# Side-chain choices in a minibinder for a fumarylacetoacetate hydrolase family protein

The target is a fumarylacetoacetate hydrolase family protein from Pseudomonadota. Its site combines a strand with accessible backbone, short helices, and loops rich in proline, tyrosine and arginine.

Target sequence: MSDPLSQLYDDPPYRLSGVVYGALLNQREALDRLGEAVNQPPYKAPPKGPVLYMKPRNTLARDGQAIALAADVPAMRLGATLGLVLGRTACRVDAAEALDYVAGVVLVADLTVPHDSFYRPSARFVARDRSCFIGPRIVPLAEAGDPDAMVIHVTVDGKPAQAASMGGRVRPAARLLADVTDFMTLSPGDILLLGTCVDQPQVGRGQAFALAAEGMGELHGETQ

The binder has 64 residues and meets this site with three strands and a loop.

Starting binder sequence: GRYRYEAGKYYTHDYAGNRLIVVFVFRHNLDTGIFTAVGLFEYDAEDYEDEITDEWLDRLAEKY

Here is the predicted structure of the unmutated complex.
């Protein structure tokens, strides 16, 4: 059978709602590293709710594809994360039932232009063409296990670069889905990322990367 | 190549919790299947969400 995610991207009449939603600063360690800076400009206070960004359809890339880095972008941050693939329309769902709305989970490589501030998830840094690699395999939760316990192993040019844990989230998967759907509706085929981790490897031109996690297969990509 | 242009929007927040609308105009290359972002606009949702309708987005895309 064809990869369902591949069909989602290629099948007409798909209108531009095939976006991936990410959560900024959804790792406890990332938020903790801001320390007192969270109380200084531009932040001035800890965030009150999820700070979302979007990887719209121009950003989506399949396993094995490449991203061409712009002339003024010497390297990108490689954000390994897990995506929750929605199987049902989700609007103001309770956390206790939130994962029932998830069709499965998928490896995602979320590449962003390095930048210093988390104040606004500016599309110019996060929404670059081909900067969101979606793994080839959507794995049902019954097979994948607890999404909040997953560790994603990242290699760059065949060498280990990071062990990105989905644990230690400010908002674990069920809570994140509930909190996000409190103010917006998610549709079947939308992906909600659990968020990336600190210490992301950087990838410059001409490098190959891979993500792997137990039970999830592999996701490969290249920079050009 | 043959191109089709279309626009979409999504909601987000800045760090302070202000709701924002991000509008994209995509160029869809019908020969290759590739989408490229050719327009990018950010609006305060409080001020603009009633104005930025599907019809408004369709009109925006027609300018490309």
């Amino acid at each position: 059978m064809s990869d369902p995610l591949s069909q989602l991207y290629d099948d007409p009449p798909y209108r531009l709602s095939g976006v991936v939603y990410g959560a900024l600063l959804n790792q406890r360690e990332a938020l903790d590293r801001l320390g007192e800076a969270v109380n200084q400009p531009p932040y001035k206070a800890p965030p009150k709710g999820p700070v979302l960004y979007m990887k719209p359809r121009n950003t989506l890339a399949r396993d094995g594809q490449a991203i061409a880095l712009a002339a003024d972008v010497p390297a990108m941050r490689l954000g390994a994360t897990l995506g929750l693939v929605l199987g049902r329309t989700a609007c103001r769902v309770d956390a206790a039932e939130a994962l029932d709305y998830v069709a499965g989970v998928v490896l995602v490589a979320d590449l962003t232009v390095p930048h210093d501030s988390f104040y606004r998830p500016s599309a110019r840094f996060v929404a670059r063409d081909r900067s969101c690699f979606i793994g080839p395999r959507i794995v049902p939760l019954a097979e994948a296990g607890d999404p909040d316990a997953m560790v994603i192993h990242v290699t760059v040019d065949g060498k280990p670069a990071q062990a990105a844990s989905m644990g230690g989230r400010v908002r674990p998967a069920a809570r994140l889905l509930a909190d996000v759907t409190d103010f917006m509706t998610l549709s079947p085929g939308d992906i909600l990322l659990l968020g990336t981790c600190v210490d992301q490897p950087q990838v410059g031109r001409g490098q190959a990367f891979a993500l792997a996690a137990e039970g999830m297969g592999e996701l490969h990509g290249e920079t050009q | 190549g043959r191109y089709r242009y279309e626009a979409g929007k999504y909601y987000t927040h800045d760090y302070a919790g202000n709701r924002l609308i991000v509008v994209f105009v995509f160029r869809h290359n019908l020969d290759t299947g590739i989408f490229t972002a050719v327009g990018l606009f950010e609006y305060d949702a409080e001020d603009y969400e009633d104005e930025i309708t599907d019809e408004w987005l369709d009109r925006l895309a027609e300018k490309y």

All structures here are computed, and every change in binding is a prediction rather than a measurement. Each variant carries substitutions in the binder and is compared with the parent sequence, the best design up to that point. Substitutions are carried forward only when predicted binding improves.

## The aromatic side chains

What happens when Phe24Val in the second strand is paired with Phe35Asp in the third?

Predicted binding is reduced. In the parent sequence, Phe24 rests against target Pro56, Ala123 and Ala127, while Phe35 lies along target Arg57 and Asn58. The variant cannot be placed reliably, so its contacts are unknown. Losing both rings may remove too much nonpolar contact from this particular sequence.

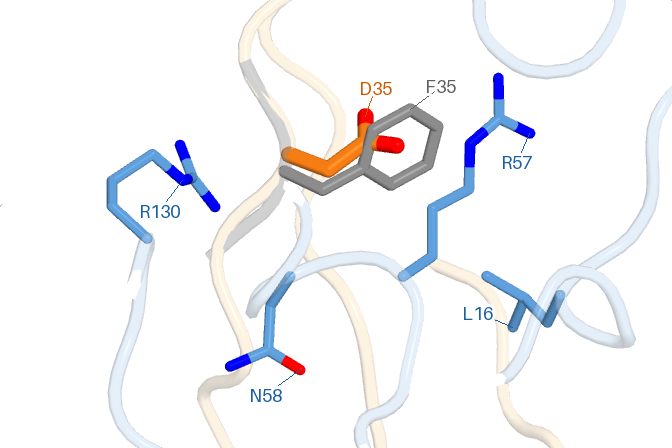
Phe35Asp, overlaid on the earlier design's pose near target Arg57, Asn58 and Arg130, with the old side chain gray, the new one orange and target residues blue. Only one of the repeated predictions is pictured each time, with dashes for its possible hydrogen bonds; the text counts only contacts that most of the models share.

How does the binder fare with Tyr15Val in its loop and Phe26Arg in its second strand?

The modelled interaction gets much weaker. Binder Tyr15 normally nestles among target Leu25, Tyr43, Pro46, Pro47 and Tyr119, and binder Phe26 meets target Pro56 and Asn58. No dependable pose emerges. Valine probably underfills the first site, and arginine brings charge to the second, but their effects cannot be separated.

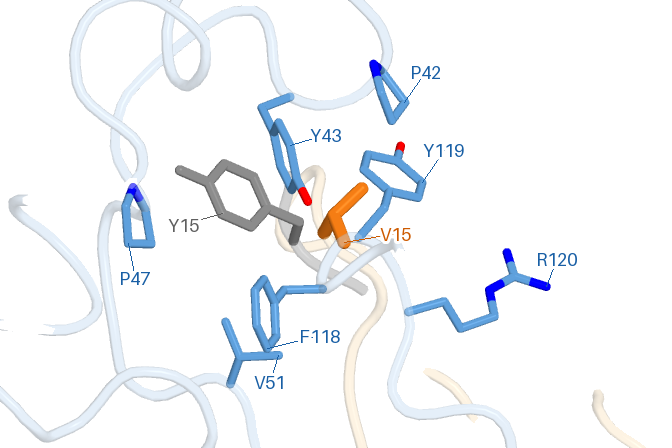
Tyr15Val, overlaid on the earlier design's pose among target Tyr43, Pro47 and Tyr119.

What does Phe26Gln do alone?

It is predicted to be damaging. A flexible, polar amide replaces the ring beside target Pro56 and Asn58. The new contacts are uncertain, but the result suggests that this position prefers a hydrophobic side chain.

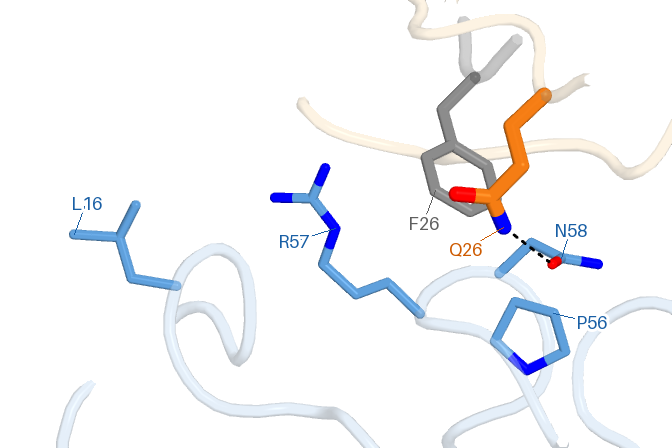
Phe26Gln beside target Pro56, Arg57 and Asn58.

What follows from combining Tyr15Leu with Phe35Ala?

Predicted binding falls, and the binder's placement is unresolved. Leucine lacks the flat ring that tyrosine offers target Tyr43 and Pro47, while alanine has little surface to lay along target Arg57. Either loss could be responsible.

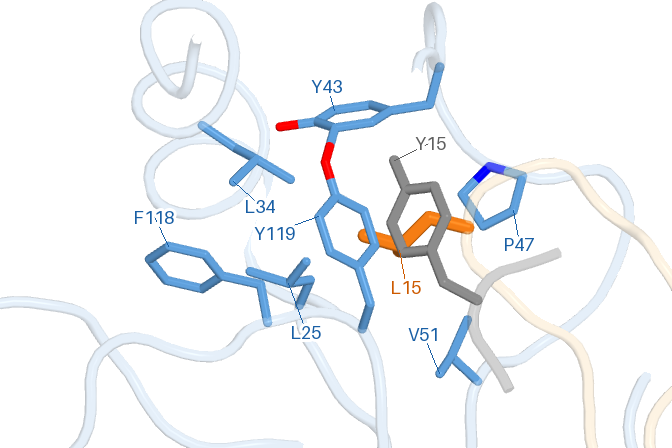
Tyr15Leu among target Leu25, Tyr43, Pro47 and Tyr119.

How does the single substitution Tyr15Arg compare?

The modelled interaction weakens, with no trustworthy geometry to inspect. Arginine is long, but its charge is probably a poor match for the target leucine, prolines and tyrosines that surround the original ring.

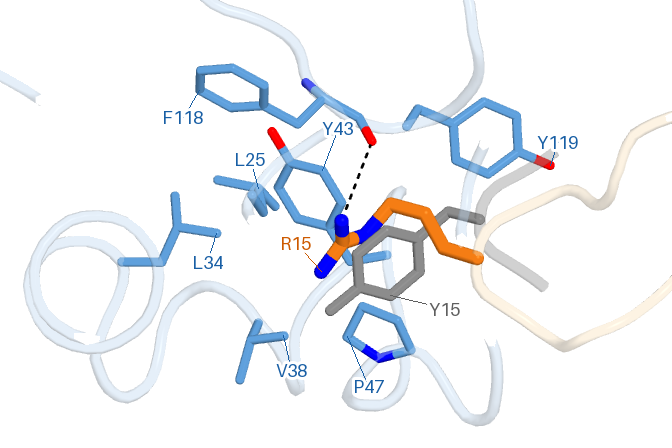
Tyr15Arg among target Leu25, Tyr43, Pro47 and Tyr119.

What is the effect of Tyr10Ile in the first strand?

It is predicted to be tolerated. Isoleucine keeps tyrosine's contact with target Met54 and adds target Pro56, while binder Phe24 loses touch with target Ala123. A branched hydrophobic residue appears to serve about as well as the ring.

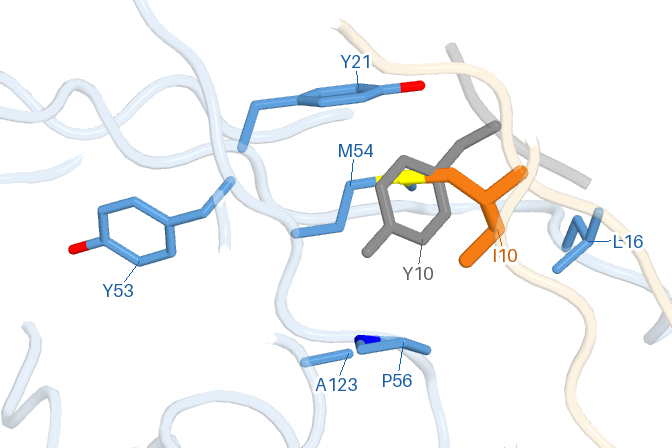
Tyr10Ile near target Tyr21, Met54 and Pro56.

## Across the binder's sheet

What do Phe35Glu and Leu40Phe, both in the third strand, do together?

Predicted binding is essentially unchanged. Glu35 stays against target Arg57 and Asn58 and forms a salt bridge with the arginine, but the backbone hydrogen bond to target Arg130 goes. Phe40 reaches beyond target Ala123 to Pro56 and Ala127, just as binder Phe24 loses those same partners, so one ring seems to displace another. Binder Tyr10 and Ala16 also gain contacts, without a net benefit.

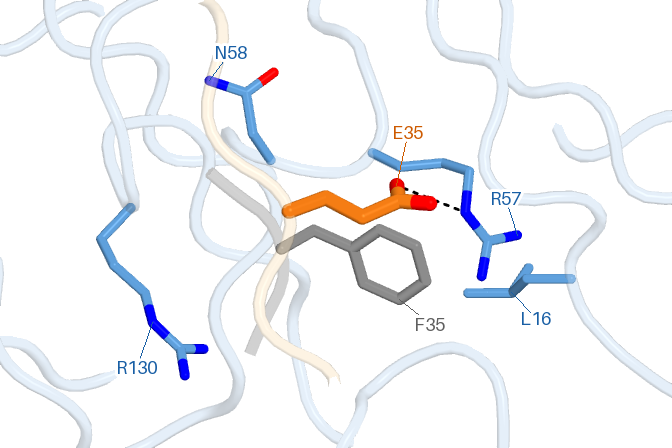
Phe35Glu beside target Arg57, Asn58 and Arg130.

And if Phe26Met accompanies Phe35Asp?

This pair is predicted to be damaging. Both rings over the target's Pro56 to Asn58 stretch are removed, and no reliable arrangement is found. Flexible methionine and short aspartate may cover that stretch poorly, though neither can be blamed individually.

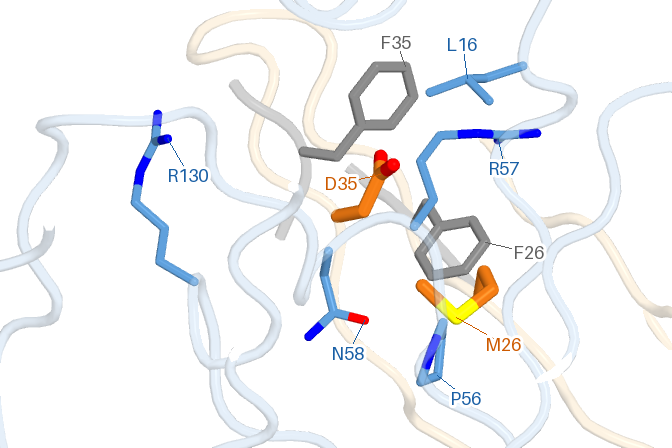
Phe26Met and Phe35Asp near target Pro56, Arg57, Asn58 and Arg130.

What does Asp14Ile do at the end of the first strand?

It reduces predicted binding. The parent's aspartate contacts target Tyr119 and forms a salt bridge with target Arg120. Where isoleucine would sit is unclear, but a branched, nonpolar group may suit this polar spot poorly.

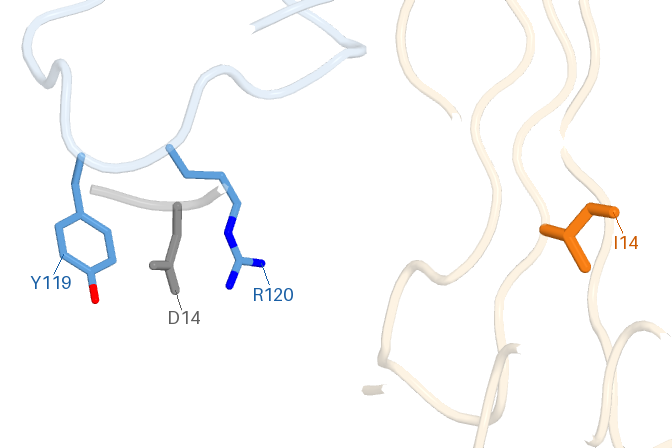
Asp14Ile, overlaid on the earlier design's pose beside target Tyr119 and Arg120.

How does the interface respond to Phe26Leu with Leu40Val?

The pair is predicted to be tolerated. Leu26 keeps target Asn58 but loses Pro56, and Val40 still meets target Ala123. Binder Phe24 loses target Ala123 and Ala127, while the first strand gains contacts with target Tyr21, Pro50 and Leu52. These gains may offset the smaller side chains. The starting design remains the parent sequence.

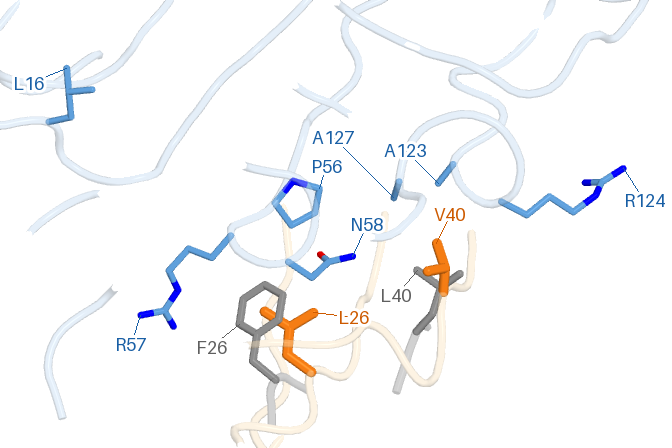
Phe26Leu and Leu40Val near target Pro56, Asn58, Ala123 and Ala127.

What comes of His13Met in the first strand together with Ile34His in the third?

Predicted binding is greatly improved, and this variant becomes the parent sequence. Met13 keeps histidine's contact with target Phe183 and adds a hydrogen bond between its backbone and that of target Leu52. Binder residue 34 only grazes target Arg130, before and after.

Elsewhere, binder Glu6 gains a salt bridge with target Arg57, and binder Tyr10 and Thr12 reach target Val19 and Tyr53, respectively. Binder Thr12 and Phe35 each give up a hydrogen bond, and binder Asp14 draws away from target Tyr119. Methionine plausibly fits the phenylalanine surface better and helps the strands pair, although neither substitution is tested alone.

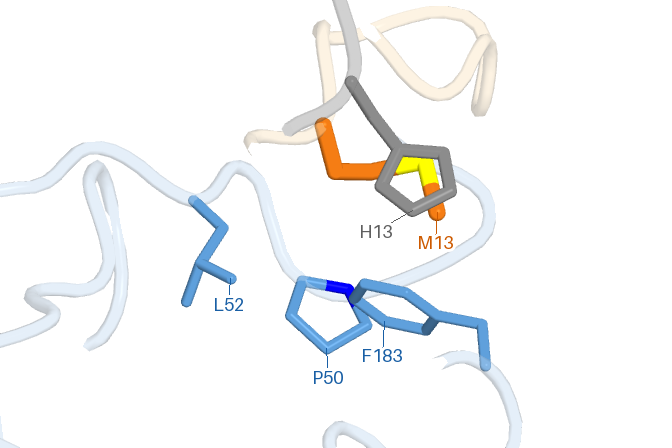
His13Met beside target Pro50, Leu52 and Phe183.

## Around target Met54, Pro56 and Arg57

What does Phe24Val do in this parent sequence?

The modelled interaction gets stronger, and the substitution is kept. Phenylalanine spans target Met54, Pro56, Ala123 and Ala127, whereas valine touches only Pro56. The salt bridge from binder Glu6 also disappears, so the contacts do not explain the gain. Valine's preference for strands, or relief of crowding in this background, might contribute.

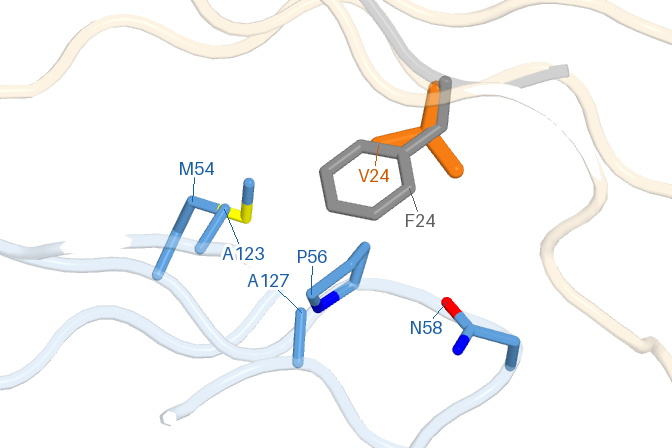
Phe24Val near target Met54, Pro56, Ala123 and Ala127.

What changes when Tyr10Phe removes a hydroxyl group?

Predicted binding stays about the same, so tyrosine remains. Both rings contact target Val19, Met54 and Pro56. Together with the isoleucine variant, this suggests that nonpolar bulk matters more here than the hydroxyl.

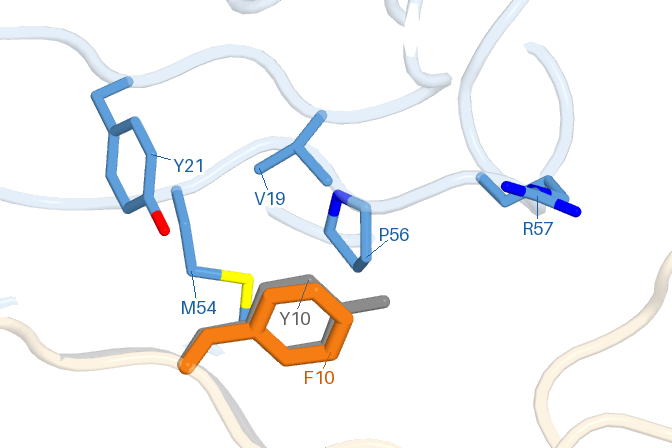
Tyr10Phe against target Val19, Met54 and Pro56.

How does Phe35Asp fare as a single substitution?

It is predicted to be advantageous and joins the parent sequence. Aspartate preserves the contacts with target Arg57 and Asn58, adding a salt bridge to that arginine and a backbone hydrogen bond to target Arg130. Binder Glu6 also regains its bridge to target Arg57.

Charge pairing is a likely contributor, but context matters. Phe24Val and Phe35Asp together reduce predicted binding in the starting design, yet they improve it in turn once binder Met13 and His34 are present.

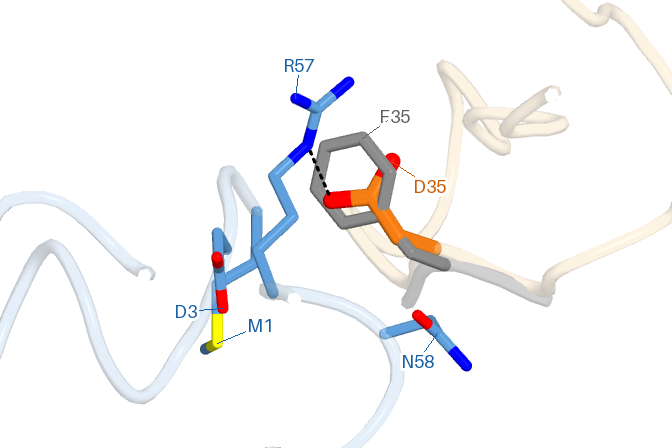
Phe35Asp near target Met1, Asp3, Arg57 and Asn58.

## The binder's loop and neighbouring strands

What results from Asp14Met combined with Val22Met in the second strand?

Predicted binding drops sharply, and the complex cannot be modelled with confidence. In the parent sequence, Asp14 only skims the target around Val51 and Arg120, while Val22 sits against target Met54. Longer side chains could crowd either place, and the pair does not reveal which.

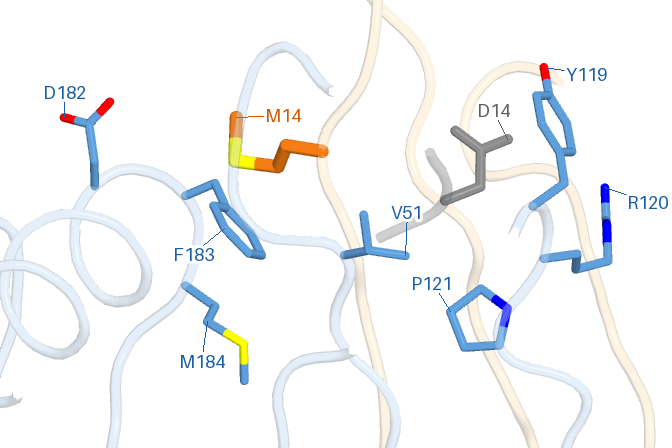
Asp14Met, overlaid on the earlier design's pose near target Val51, Tyr119, Arg120 and Pro121.

What about Asp14Asn?

It is predicted to be tolerated, and aspartate stays. Asparagine makes similarly glancing contacts, though it and binder Leu20 no longer touch target Arg120. The charge therefore seems dispensable in this parent sequence. A preference for a small polar residue would fit all the variants at this position.

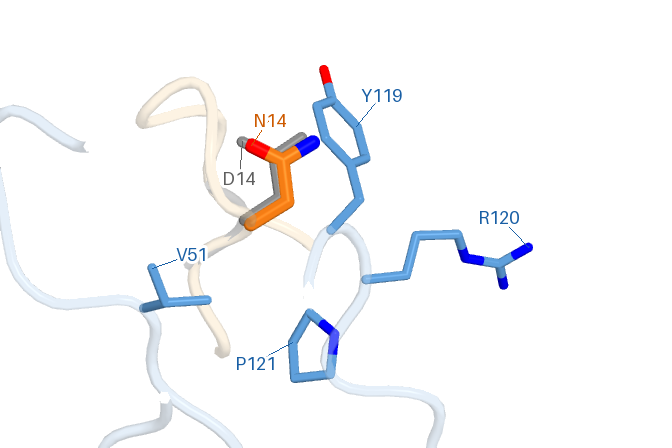
Asp14Asn near target Val51, Tyr119, Arg120 and Pro121.

How do Ala16Tyr in the loop and Leu40Ile in the third strand affect the design?

The modelled interaction gets weaker. Tyr16 retains alanine's contact with target Tyr119, adds target Tyr43 and hydrogen-bonds to the backbone of target Pro42. Ile40, however, only brushes target Ala123, where leucine rests more fully. That loosening, or a cost of accommodating tyrosine, may outweigh the added contacts.

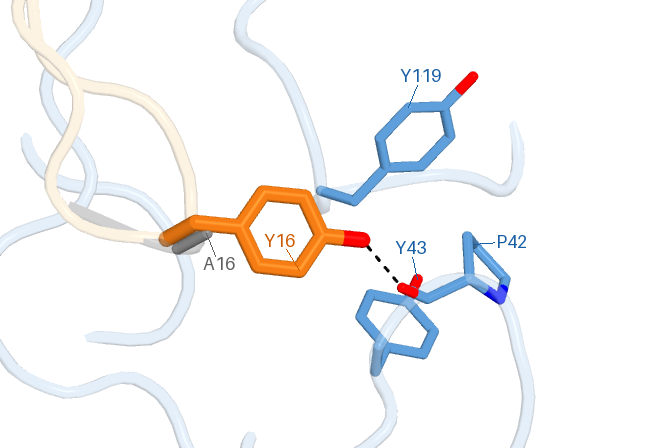
Ala16Tyr beside target Pro42, Tyr43 and Tyr119.

What is the outcome of Tyr15Ile with Asp35Glu?

The combination is predicted to be damaging and is not kept. Ile15 holds the backbone hydrogen bond with target Tyr119 but loses target Leu25, Ala45 and Pro46, including a hydrogen bond to the Ala45 backbone. Glu35 keeps the bridge to target Arg57 but loses target Asn58 and Arg130. Target Arg120 also switches its salt bridge from binder Glu42 to Asp14. An underfilled pocket is a plausible cause, though the longer acid may share responsibility.

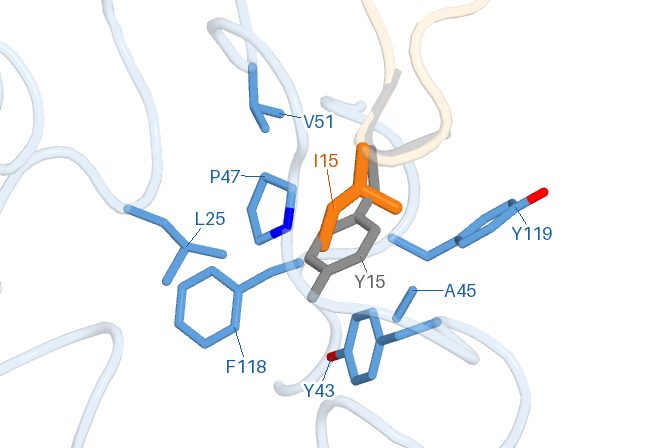
Tyr15Ile among target Leu25, Tyr43, Ala45, Pro47 and Tyr119.

## The whole interface

The best design of the series carries His13Met, Phe24Val, Ile34His and Phe35Asp. Its predicted binding is far better than that of the start, and its interface is modelled with confidence.

Final binder sequence: GRYRYEAGKYYTMDYAGNRLIVVVVFRHNLDTGHDTAVGLFEYDAEDYEDEITDEWLDRLAEKY

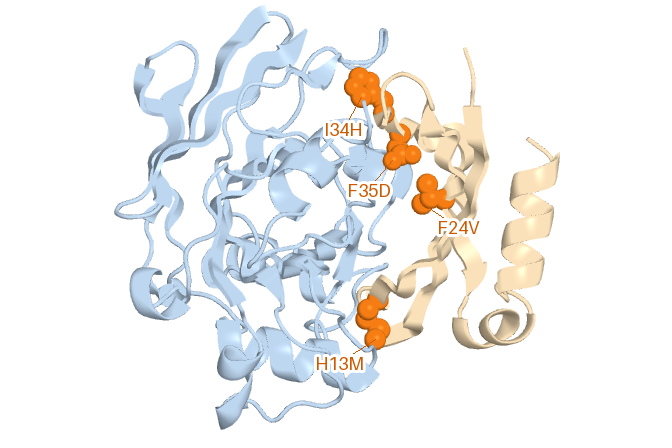
The final complex, with the target pale blue, the binder pale orange and the side chains that differ from the start as orange spheres.

The predictions favor a binder with tyrosine at position 15, filling the pocket around target Tyr43, Pro47 and Tyr119. They also favor methionine at 13, tested only alongside histidine at 34, which lies against target Phe183 while its backbone pairs with target Leu52. Over target Met54 and Pro56, the preferred binder surface is hydrophobic, with a bulky residue at 10, valines at 22 and 24, and phenylalanine at 26. Leucine at 40 extends this surface to target Ala123.

Acidic side chains complete the modelled interface, with binder Glu6 and Asp35 facing target Arg57 and binder Glu42 facing target Arg120. Binder position 14 is best kept small and polar.

The predictions argue against replacing the ring at 15, putting a polar or charged residue at 26, putting a larger hydrophobic residue at 14, or combining Tyr16 with Ile40. Valine at 24 and aspartate at 35 are favored only with the substitutions at 13 and 34 already in place.